User: A phenylalanine sits amid a hydrophobic patch on the helices of this heme-binding protein. What does a nanobody need to bind there?

Target: MATLNLAEAEAILGGSKAKMVELGVKMSISVVDPRGDLITMCKMDGAPWRPPAVSRAKAVASASFEVASGALTDNSQAPIFRAFMAMEGGHMIPGQGALPVFRDGEIIGAVGGSGGTAQEDEDCARAGIEAAGFSASR

Starting nanobody: EVQLVESGGGLVQPGRSLTLSCAASGFAVRDYAMGWYRQAPGKQRELVAAIASRRTYYADSVKGRFTISRDNAKNSIYLQMNSLRPEDTALYYCAATEIAGTDTYTYWGQGTQVTVSS

Predicted complex (target, then binder):
């Protein structure tokens, strides 16, 4: 399975941090591989206390289902999705703020943000993905 | 129009195998969370196995014996049932829910009967 390496994940973080500066928000960003394992993350000085864990959990959702984590919000109540979330033991959040990372149509990881508005979280994830030369859509 | 059509059920002896098929139309199976449910007489319907994207789920009672799979080209999912037991006797349903989007409805097939008996 192809996956983001550390250098690529750090490039994503750099782009996401640049977007946070532009928006004037202090957030956490997590970058995970396709299995949901954390590769790297940052917590900006002054970010709220819960964003590191939340950013990772949103990224796990995007990696798992290969879609924006916000797209799962309405469907998370279905019994099939509840079964998958129970399997993850509470380490998956189906809410806006994370995006999958694709290279040539193949998922290679996901990026999640937390600490801004839901849209700001997602915008920072997108900016990081695009700055590193990858796509947030297949 | 969304349709799910199950096939492959039947009467089999304990210890034998069956493969169930679910052919979907009206949507692409890769975009849906798909699952097999079963309902034995007098019991509630239970989720047996599910597949979404690259993830699978199995109920504890079937883990190691049943395998769910998806064929995107044939727009179908399958349930390989090995080492069948009398307690696996049930009406088996295919179900589908969209992964991403606003349609939260679960679509159901009509079901296919599996009977495991000596």
């Amino acid at each position: 399975m192809a996956t983001l390496n550390l250098a690529e994940a750090e490039a994503i973080l750099g782009g996401s941090k640049a977007k946070m500066v532009e928006l004037g928000v202090k957030m956490s960003i997590s970058v995970v591989d396709p299995r949901g394992d954390l590769i790297t993350m940052c917590k900006m000085d002054g970010a709220p206390w819960r964003p590191p864990a939340v950013s990772r959990a949103k990224a796990v959702a995007s990696a798992s289902f290969e879609v924006a984590s916000g797209a799962l919000t309405d469907n998370s109540q279905a019994p099939i999705f509840r079964a998958f979330m129970a399997m993850e033991g509470g380490h998956m959040i189906p809410g806006q703020g994370a995006l999958p990372v694709f290279r040539d149509g193949e998922i290679i990881g996901a990026v999640g943000g937390s600490g801004g508005t839901a849209q700001e979280d997602e915008d920072c994830a997108r900016a990081g993905i695009e700055a590193a030369g990858f796509s947030a859509s297949r | 129009e969304v349709q799910l059509v199950e096939s492959g059920g039947g009467l089999v002896q304990p210890g034998r195998s069956l493969t169930l098929s679910c052919a979907a139309s009206g949507f692409a199976v890769r975009d849906y969370a798909m699952g097999w449910y079963r309902q034995a007489p007098g019991k509630q319907r239970e989720l047996v196995a599910a597949i979404a994207s690259r993830r699978t789920y199995y109920a504890d009672s079937v883990k190691g014996r049943f395998t769910i799979s998806r064929d995107n080209a044939k727009n179908s999912i399958y349930l390989q049932m090995n080492s069948l037991r009398p307690e696996d006797t049930a009406l088996y349903y295919c179900a589908a829910t969209e992964i991403a989007g606003t349609d939260t409805y679960t679509y159901w097939g009509q079901g296919t009967q599996v009977t495991v008996s000596s």

Reply: In the model, target Phe84 and its neighbors Phe65, Ile80 and Phe81 meet the nanobody, with Glu66, Asn75 and Glu88 nearby. All structures here are predicted, and the outcomes are computed from them rather than measured. Numbering runs sequentially along each chain. Substituted residues are the nanobody's, and their contact partners are the target's.

User: What about arginine 55 to threonine with isoleucine 99 to leucine?

Reply: Arg55 touches Ser64 and Phe84 and salt-bridges Glu88, while Ile99 meets Val67, Asn75 and Phe81. The pair is computed to be unfavorable. Thr55 loses the salt bridge and Leu99 trades Val67 for Phe65; either could be responsible.

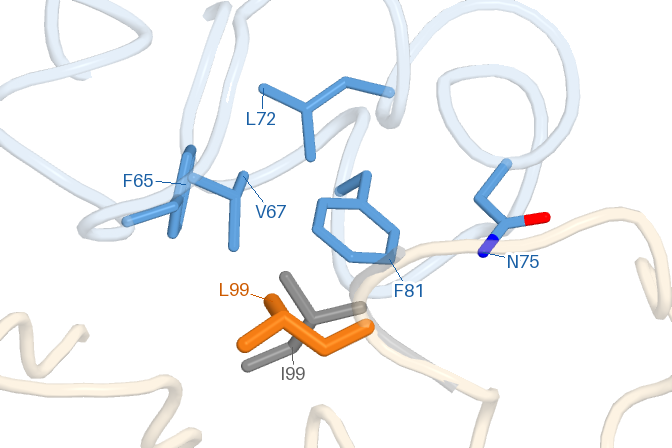
Isoleucine 99 (gray) to leucine (orange), with target Phe65, Val67 and Phe81 in blue. Throughout, dashed lines are the polar contacts of just the one model drawn; the discussion ignores those that don't recur across predictions.

User: And threonine 104 to serine?

Reply: Thr104 rests against Asp74 and Asn75. The predicted effect is neutral, so the start remains the parent. Serine hydrogen-bonds to Asp74's backbone, perhaps offset by the loop's lost contacts with Val67 and Ala71.

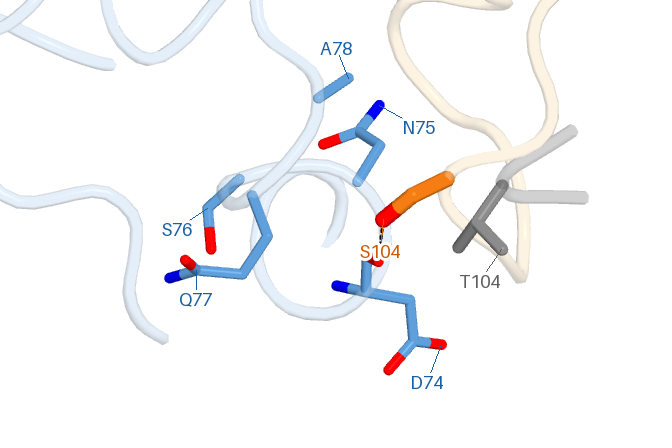
Threonine 104 to serine, beside target Asp74 and Asn75.

User: What if alanine 100 to glycine accompanies threonine 104 to serine?

Reply: Ala100 touches Val67, and Thr104 touches Asp74 and Asn75. This design is computed to be favorable and becomes the parent. Both new residues hydrogen-bond to Asn75. Since serine alone changes little, glycine probably helps by letting CDR3 settle differently.

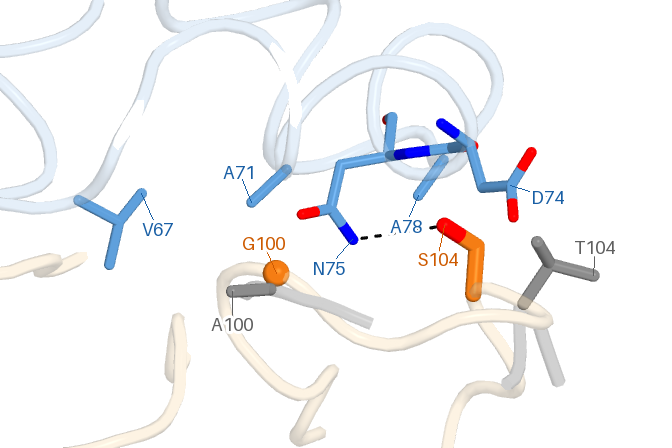
Alanine 100 to glycine and threonine 104 to serine, near target Asn75.

User: Serine 53 to leucine?

Reply: Ser53, in CDR2, hydrogen-bonds to Ser64 and Glu66 and contacts Phe65. The predicted effect is positive, and leucine is carried forward. It loses those bonds but lies against Phe65 and Glu66, while nanobody Arg54 gains bonds to the backbones of Pro34 and Ala63. Those bonds and greater hydrophobic burial may explain the gain.

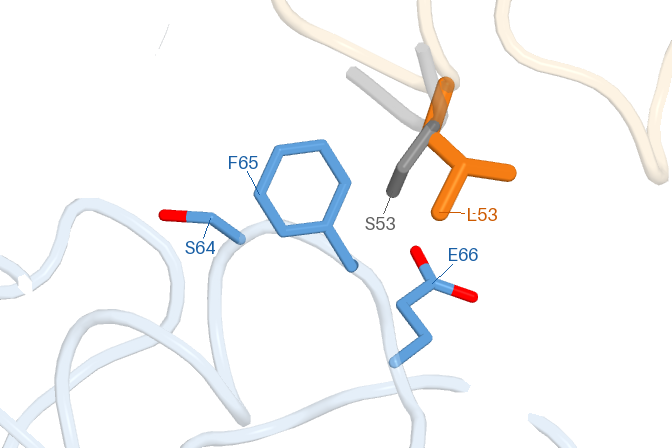
Serine 53 to leucine, beside target Phe65 and Glu66.

User: Threonine 56 to tyrosine?

Reply: Thr56 only grazes Phe84 and Met87. The prediction hardly moves, and the parent stays. Tyrosine remains just as peripheral.

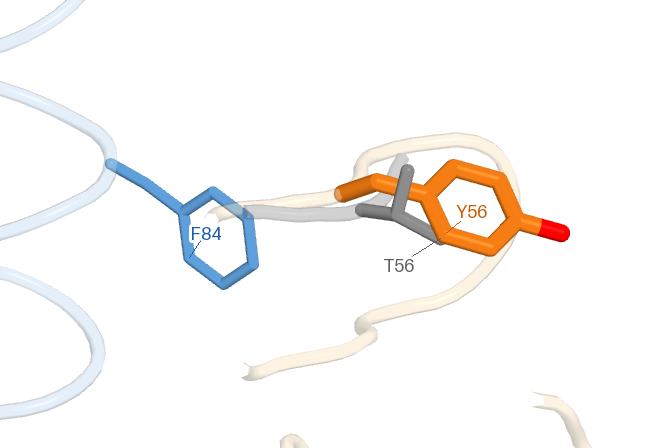
Threonine 56 to tyrosine, near target Phe84.

User: How about arginine 54 to phenylalanine with threonine 56 to lysine?

Reply: Arg54 bonds to Pro34 and Ala63 and salt-bridges Glu66; Thr56 sits at the edge. Together they are computed to be unfavorable. Neither replacement makes much contact, so losing arginine's polar network is the likely cost.

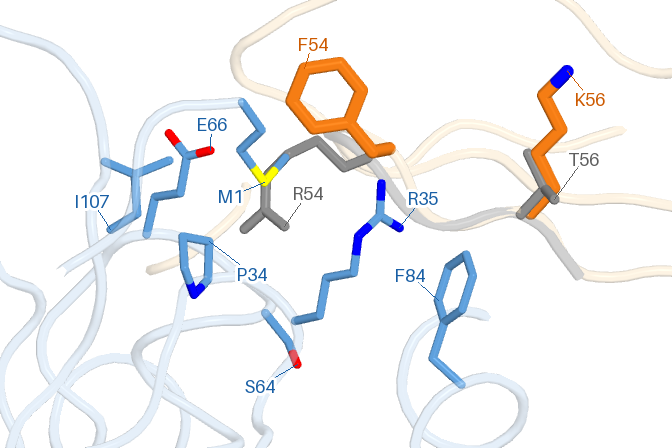
Arginine 54 to phenylalanine and threonine 56 to lysine, with target Pro34, Glu66 and Phe84.

User: Glycine 100 to alanine?

Reply: Gly100's backbone bonds to Asn75. The reversal has a negative predicted effect. That bond disappears, and although neighboring contacts return, the loop seems to need glycine's backbone freedom.

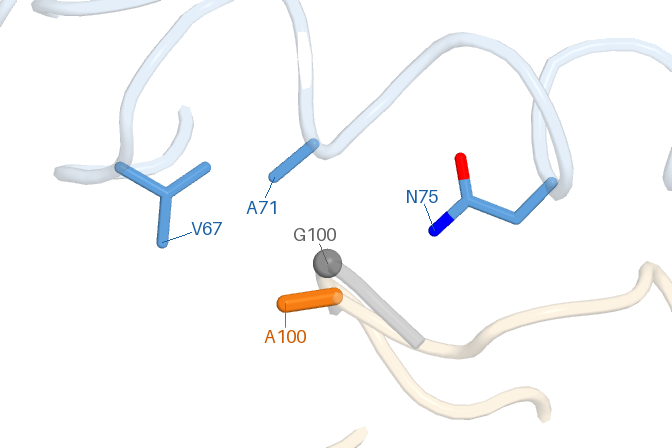
Glycine 100 to alanine, near target Val67 and Asn75.

User: Alanine 52 to leucine with isoleucine 99 to phenylalanine?

Reply: Ala52 sits against Phe65 and Phe84, and Ile99 against Phe65, Val67 and Phe81. The design is computed to be strongly unfavorable. Leu52 adds Phe81 and Phe99 loses Phe65. Two larger side chains may crowd the same patch.

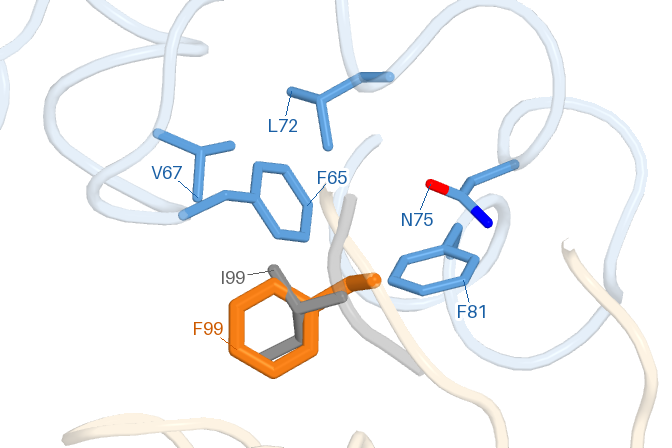
Isoleucine 99 to phenylalanine, among target Phe65, Val67 and Phe81.

User: Glycine 35 to alanine with arginine 55 to lysine?

Reply: Gly35 scarcely reaches Ile80, while Arg55 engages Ser64, Phe84 and Glu88. The pair is computed to be neutral and is not kept. Ala35 meets Ile80 and Lys55 retains the salt bridge, but nanobody Tyr37 and Leu47 leave Ile80, possibly cancelling any gain.

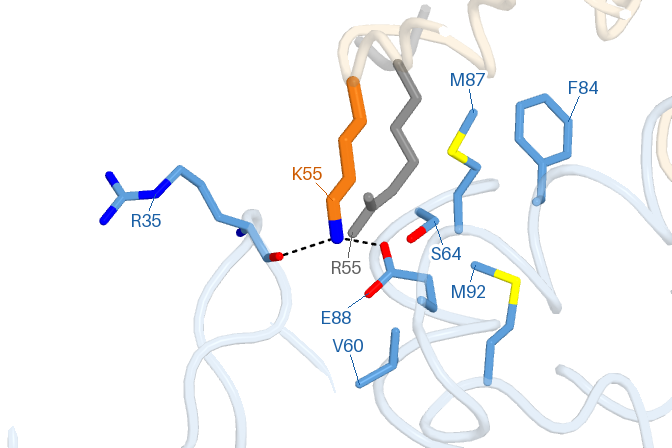
Arginine 55 to lysine, near target Arg35 and Glu88.

User: What about arginine 55 to tryptophan with threonine 56 to isoleucine?

Reply: Arg55 pairs with Glu88, and Thr56 makes little contact. Here the predicted effect is strongly negative. Trp55 spreads over Ser64, Phe84, Glu88 and Met92 without a salt bridge, while Ile56 stays peripheral. The ring may be too bulky.

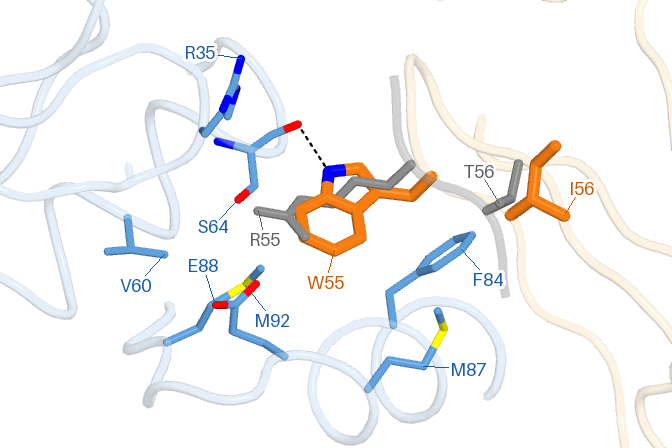
Arginine 55 to tryptophan and threonine 56 to isoleucine, with target Phe84 and Glu88.

User: Glycine 101 to proline?

Reply: Gly101 skims Ala71, Asp74 and Asn75. Proline is computed to be unfavorable. It rests on Ala71 but probably restricts the loop's shape.

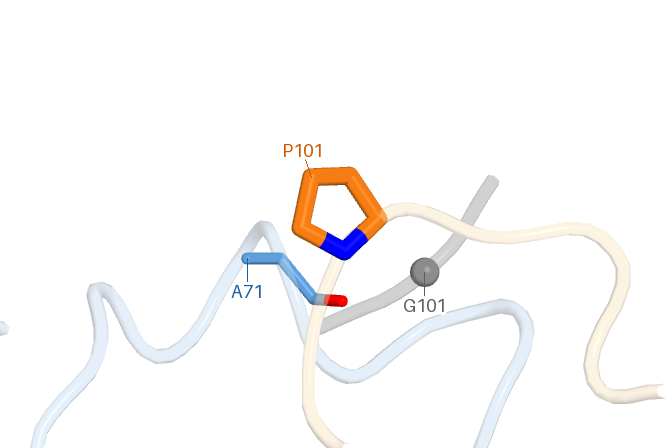
Glycine 101 to proline, beside target Ala71.

User: Arginine 30 to tyrosine?

Reply: Arg30 salt-bridges Glu66 but lies near target Arg138. With a neutral predicted effect, the parent stands. Tyrosine hardly reaches Glu66, so an attraction and a repulsion may vanish together.

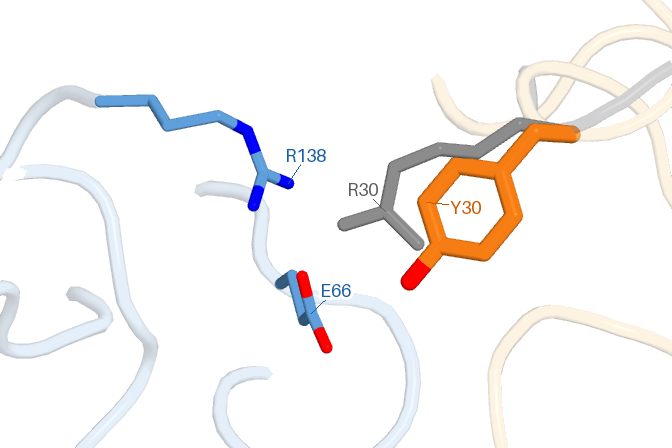
Arginine 30 to tyrosine, near target Glu66 and Arg138.

User: Threonine 56 to glutamate with isoleucine 99 to methionine?

Reply: Thr56 is peripheral, whereas Ile99 contacts Phe65, Val67 and Phe81. A large negative effect is predicted. Met99 loses Val67 and Glu56 adds little contact. A poorer fit at 99 is plausible, though the new charge could also matter.

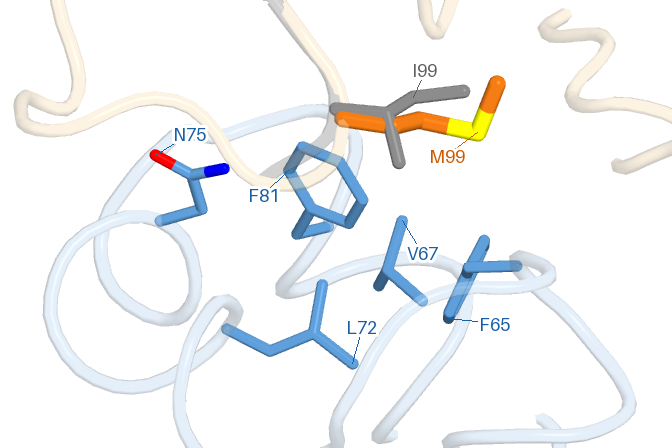
Isoleucine 99 to methionine, among target Phe65, Val67 and Phe81.

User: Isoleucine 99 to valine with glycine 101 to threonine?

Reply: Ile99 has those same three partners, and Gly101 lies loosely by Ala71. This pair is computed to be highly unfavorable. The contacts are unchanged and do not explain the result.

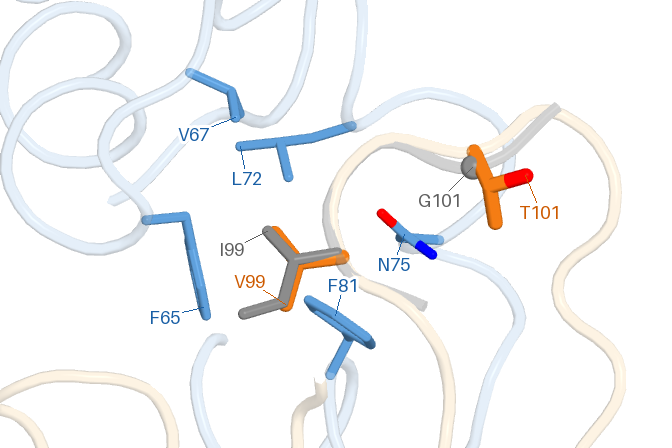
Isoleucine 99 to valine and glycine 101 to threonine, near target Val67 and Asn75.

User: Alanine 33 to isoleucine with alanine 50 to valine?

Reply: Ala33 touches Phe81, and Ala50 touches Phe84. The predicted effect is sharply negative. Both replacements gain hydrophobic contacts, but nanobody Arg54 loses Pro34, suggesting that the bulk shifts the binder.

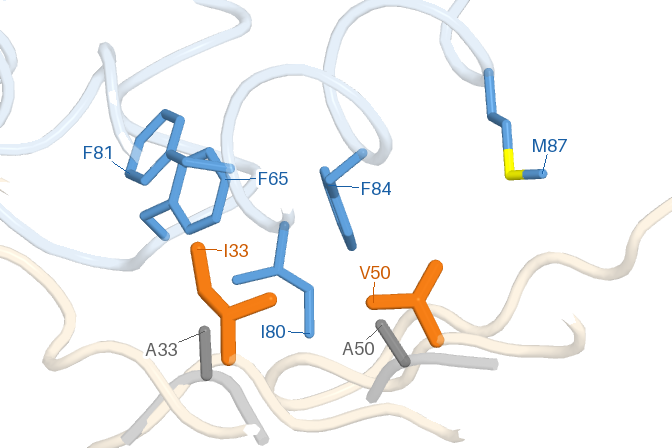
Alanine 33 to isoleucine and alanine 50 to valine, with target Ile80, Phe81 and Phe84.

User: Arginine 55 to leucine with threonine 97 to isoleucine?

Reply: Arg55 engages Ser64, Phe84 and Glu88, and Thr97 touches Phe81. Computed to be favorable, this design becomes the parent. Leu55 gives up the salt bridge and lies against Phe65 and Phe84, while Ile97 keeps Phe81. Aliphatic side chains plausibly suit these rings, though neither substitution is tested alone.

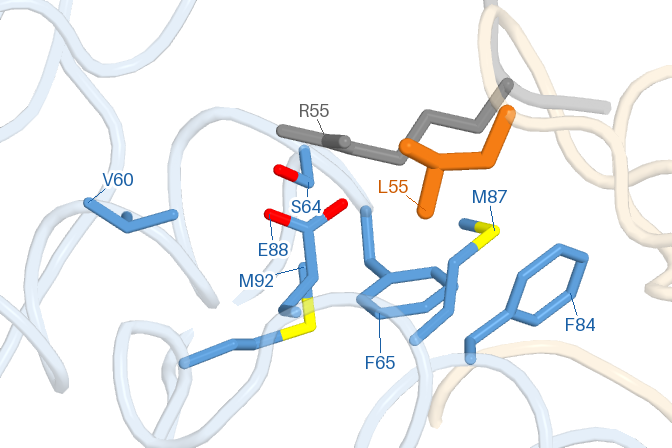
Arginine 55 to leucine, with target Phe65, Phe84 and Glu88.

User: Arginine 54 to asparagine with leucine 55 to phenylalanine?

Reply: Arg54 reaches Met1, Pro34, Ala63 and Glu66, and Leu55 meets Phe65 and Phe84. The predicted effect is negative. Asn54 holds no lasting contact, and nanobody Arg30 also loses its salt bridge. Phe55 adds Ser64 and Glu88, apparently without compensating.

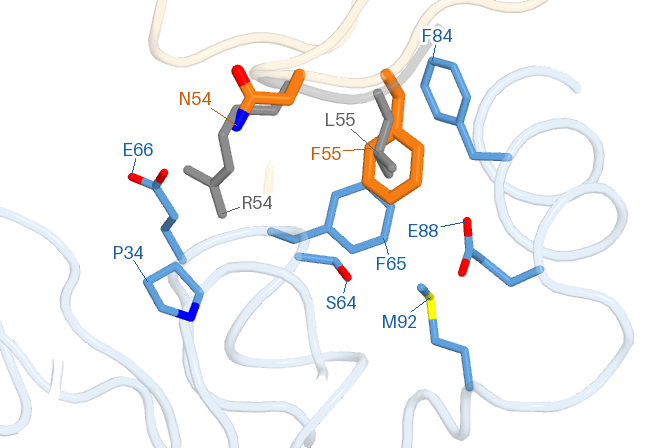
Arginine 54 to asparagine and leucine 55 to phenylalanine, near target Glu66 and Phe84.

User: Which design comes out best, and what does this target want?

Reply: The best carries Leu53, Leu55, Ile97, Gly100 and Ser104. It is computed to be far more favorable than the start, with a confidently predicted interface.

Its sequence: EVQLVESGGGLVQPGRSLTLSCAASGFAVRDYAMGWYRQAPGKQRELVAAIALRLTYYADSVKGRFTISRDNAKNSIYLQMNSLRPEDTALYYCAAIEIGGTDSYTYWGQGTQVTVSS

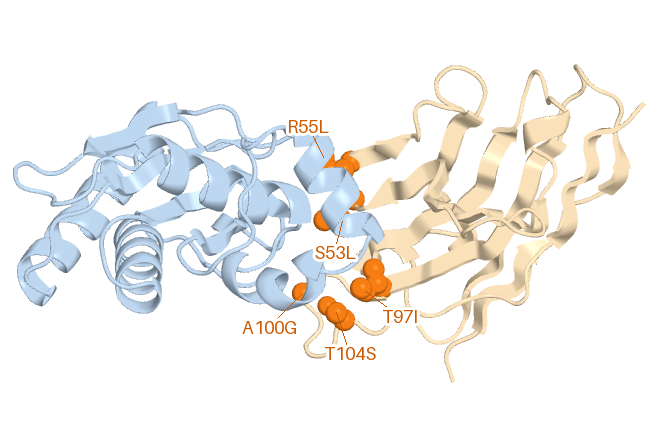
The final complex, with the target pale blue, the nanobody pale orange and the substituted side chains as orange spheres.

The predictions favor covering target Phe65, Phe81 and Phe84 with medium-sized aliphatic side chains: leucine at nanobody positions 53 and 55, and isoleucine at 97 and 99. Every design replacing Ile99 fares worse, though each carries a second substitution. Alanine appears to suit positions 33, 50 and 52, which face the same rings.

Around that patch, they favor nanobody Arg54 for bonding to target Glu66 and the nearby backbone, and Gly100 with Ser104 for bonding to target Asn75. Nanobody positions 30 and 56 each accept tyrosine with little change.

They argue against enlarging those alanines, placing aromatic rings at 55 or 99, removing Arg54, or replacing the glycines at 100 and 101. Extra contacts alone do not ensure better predicted binding.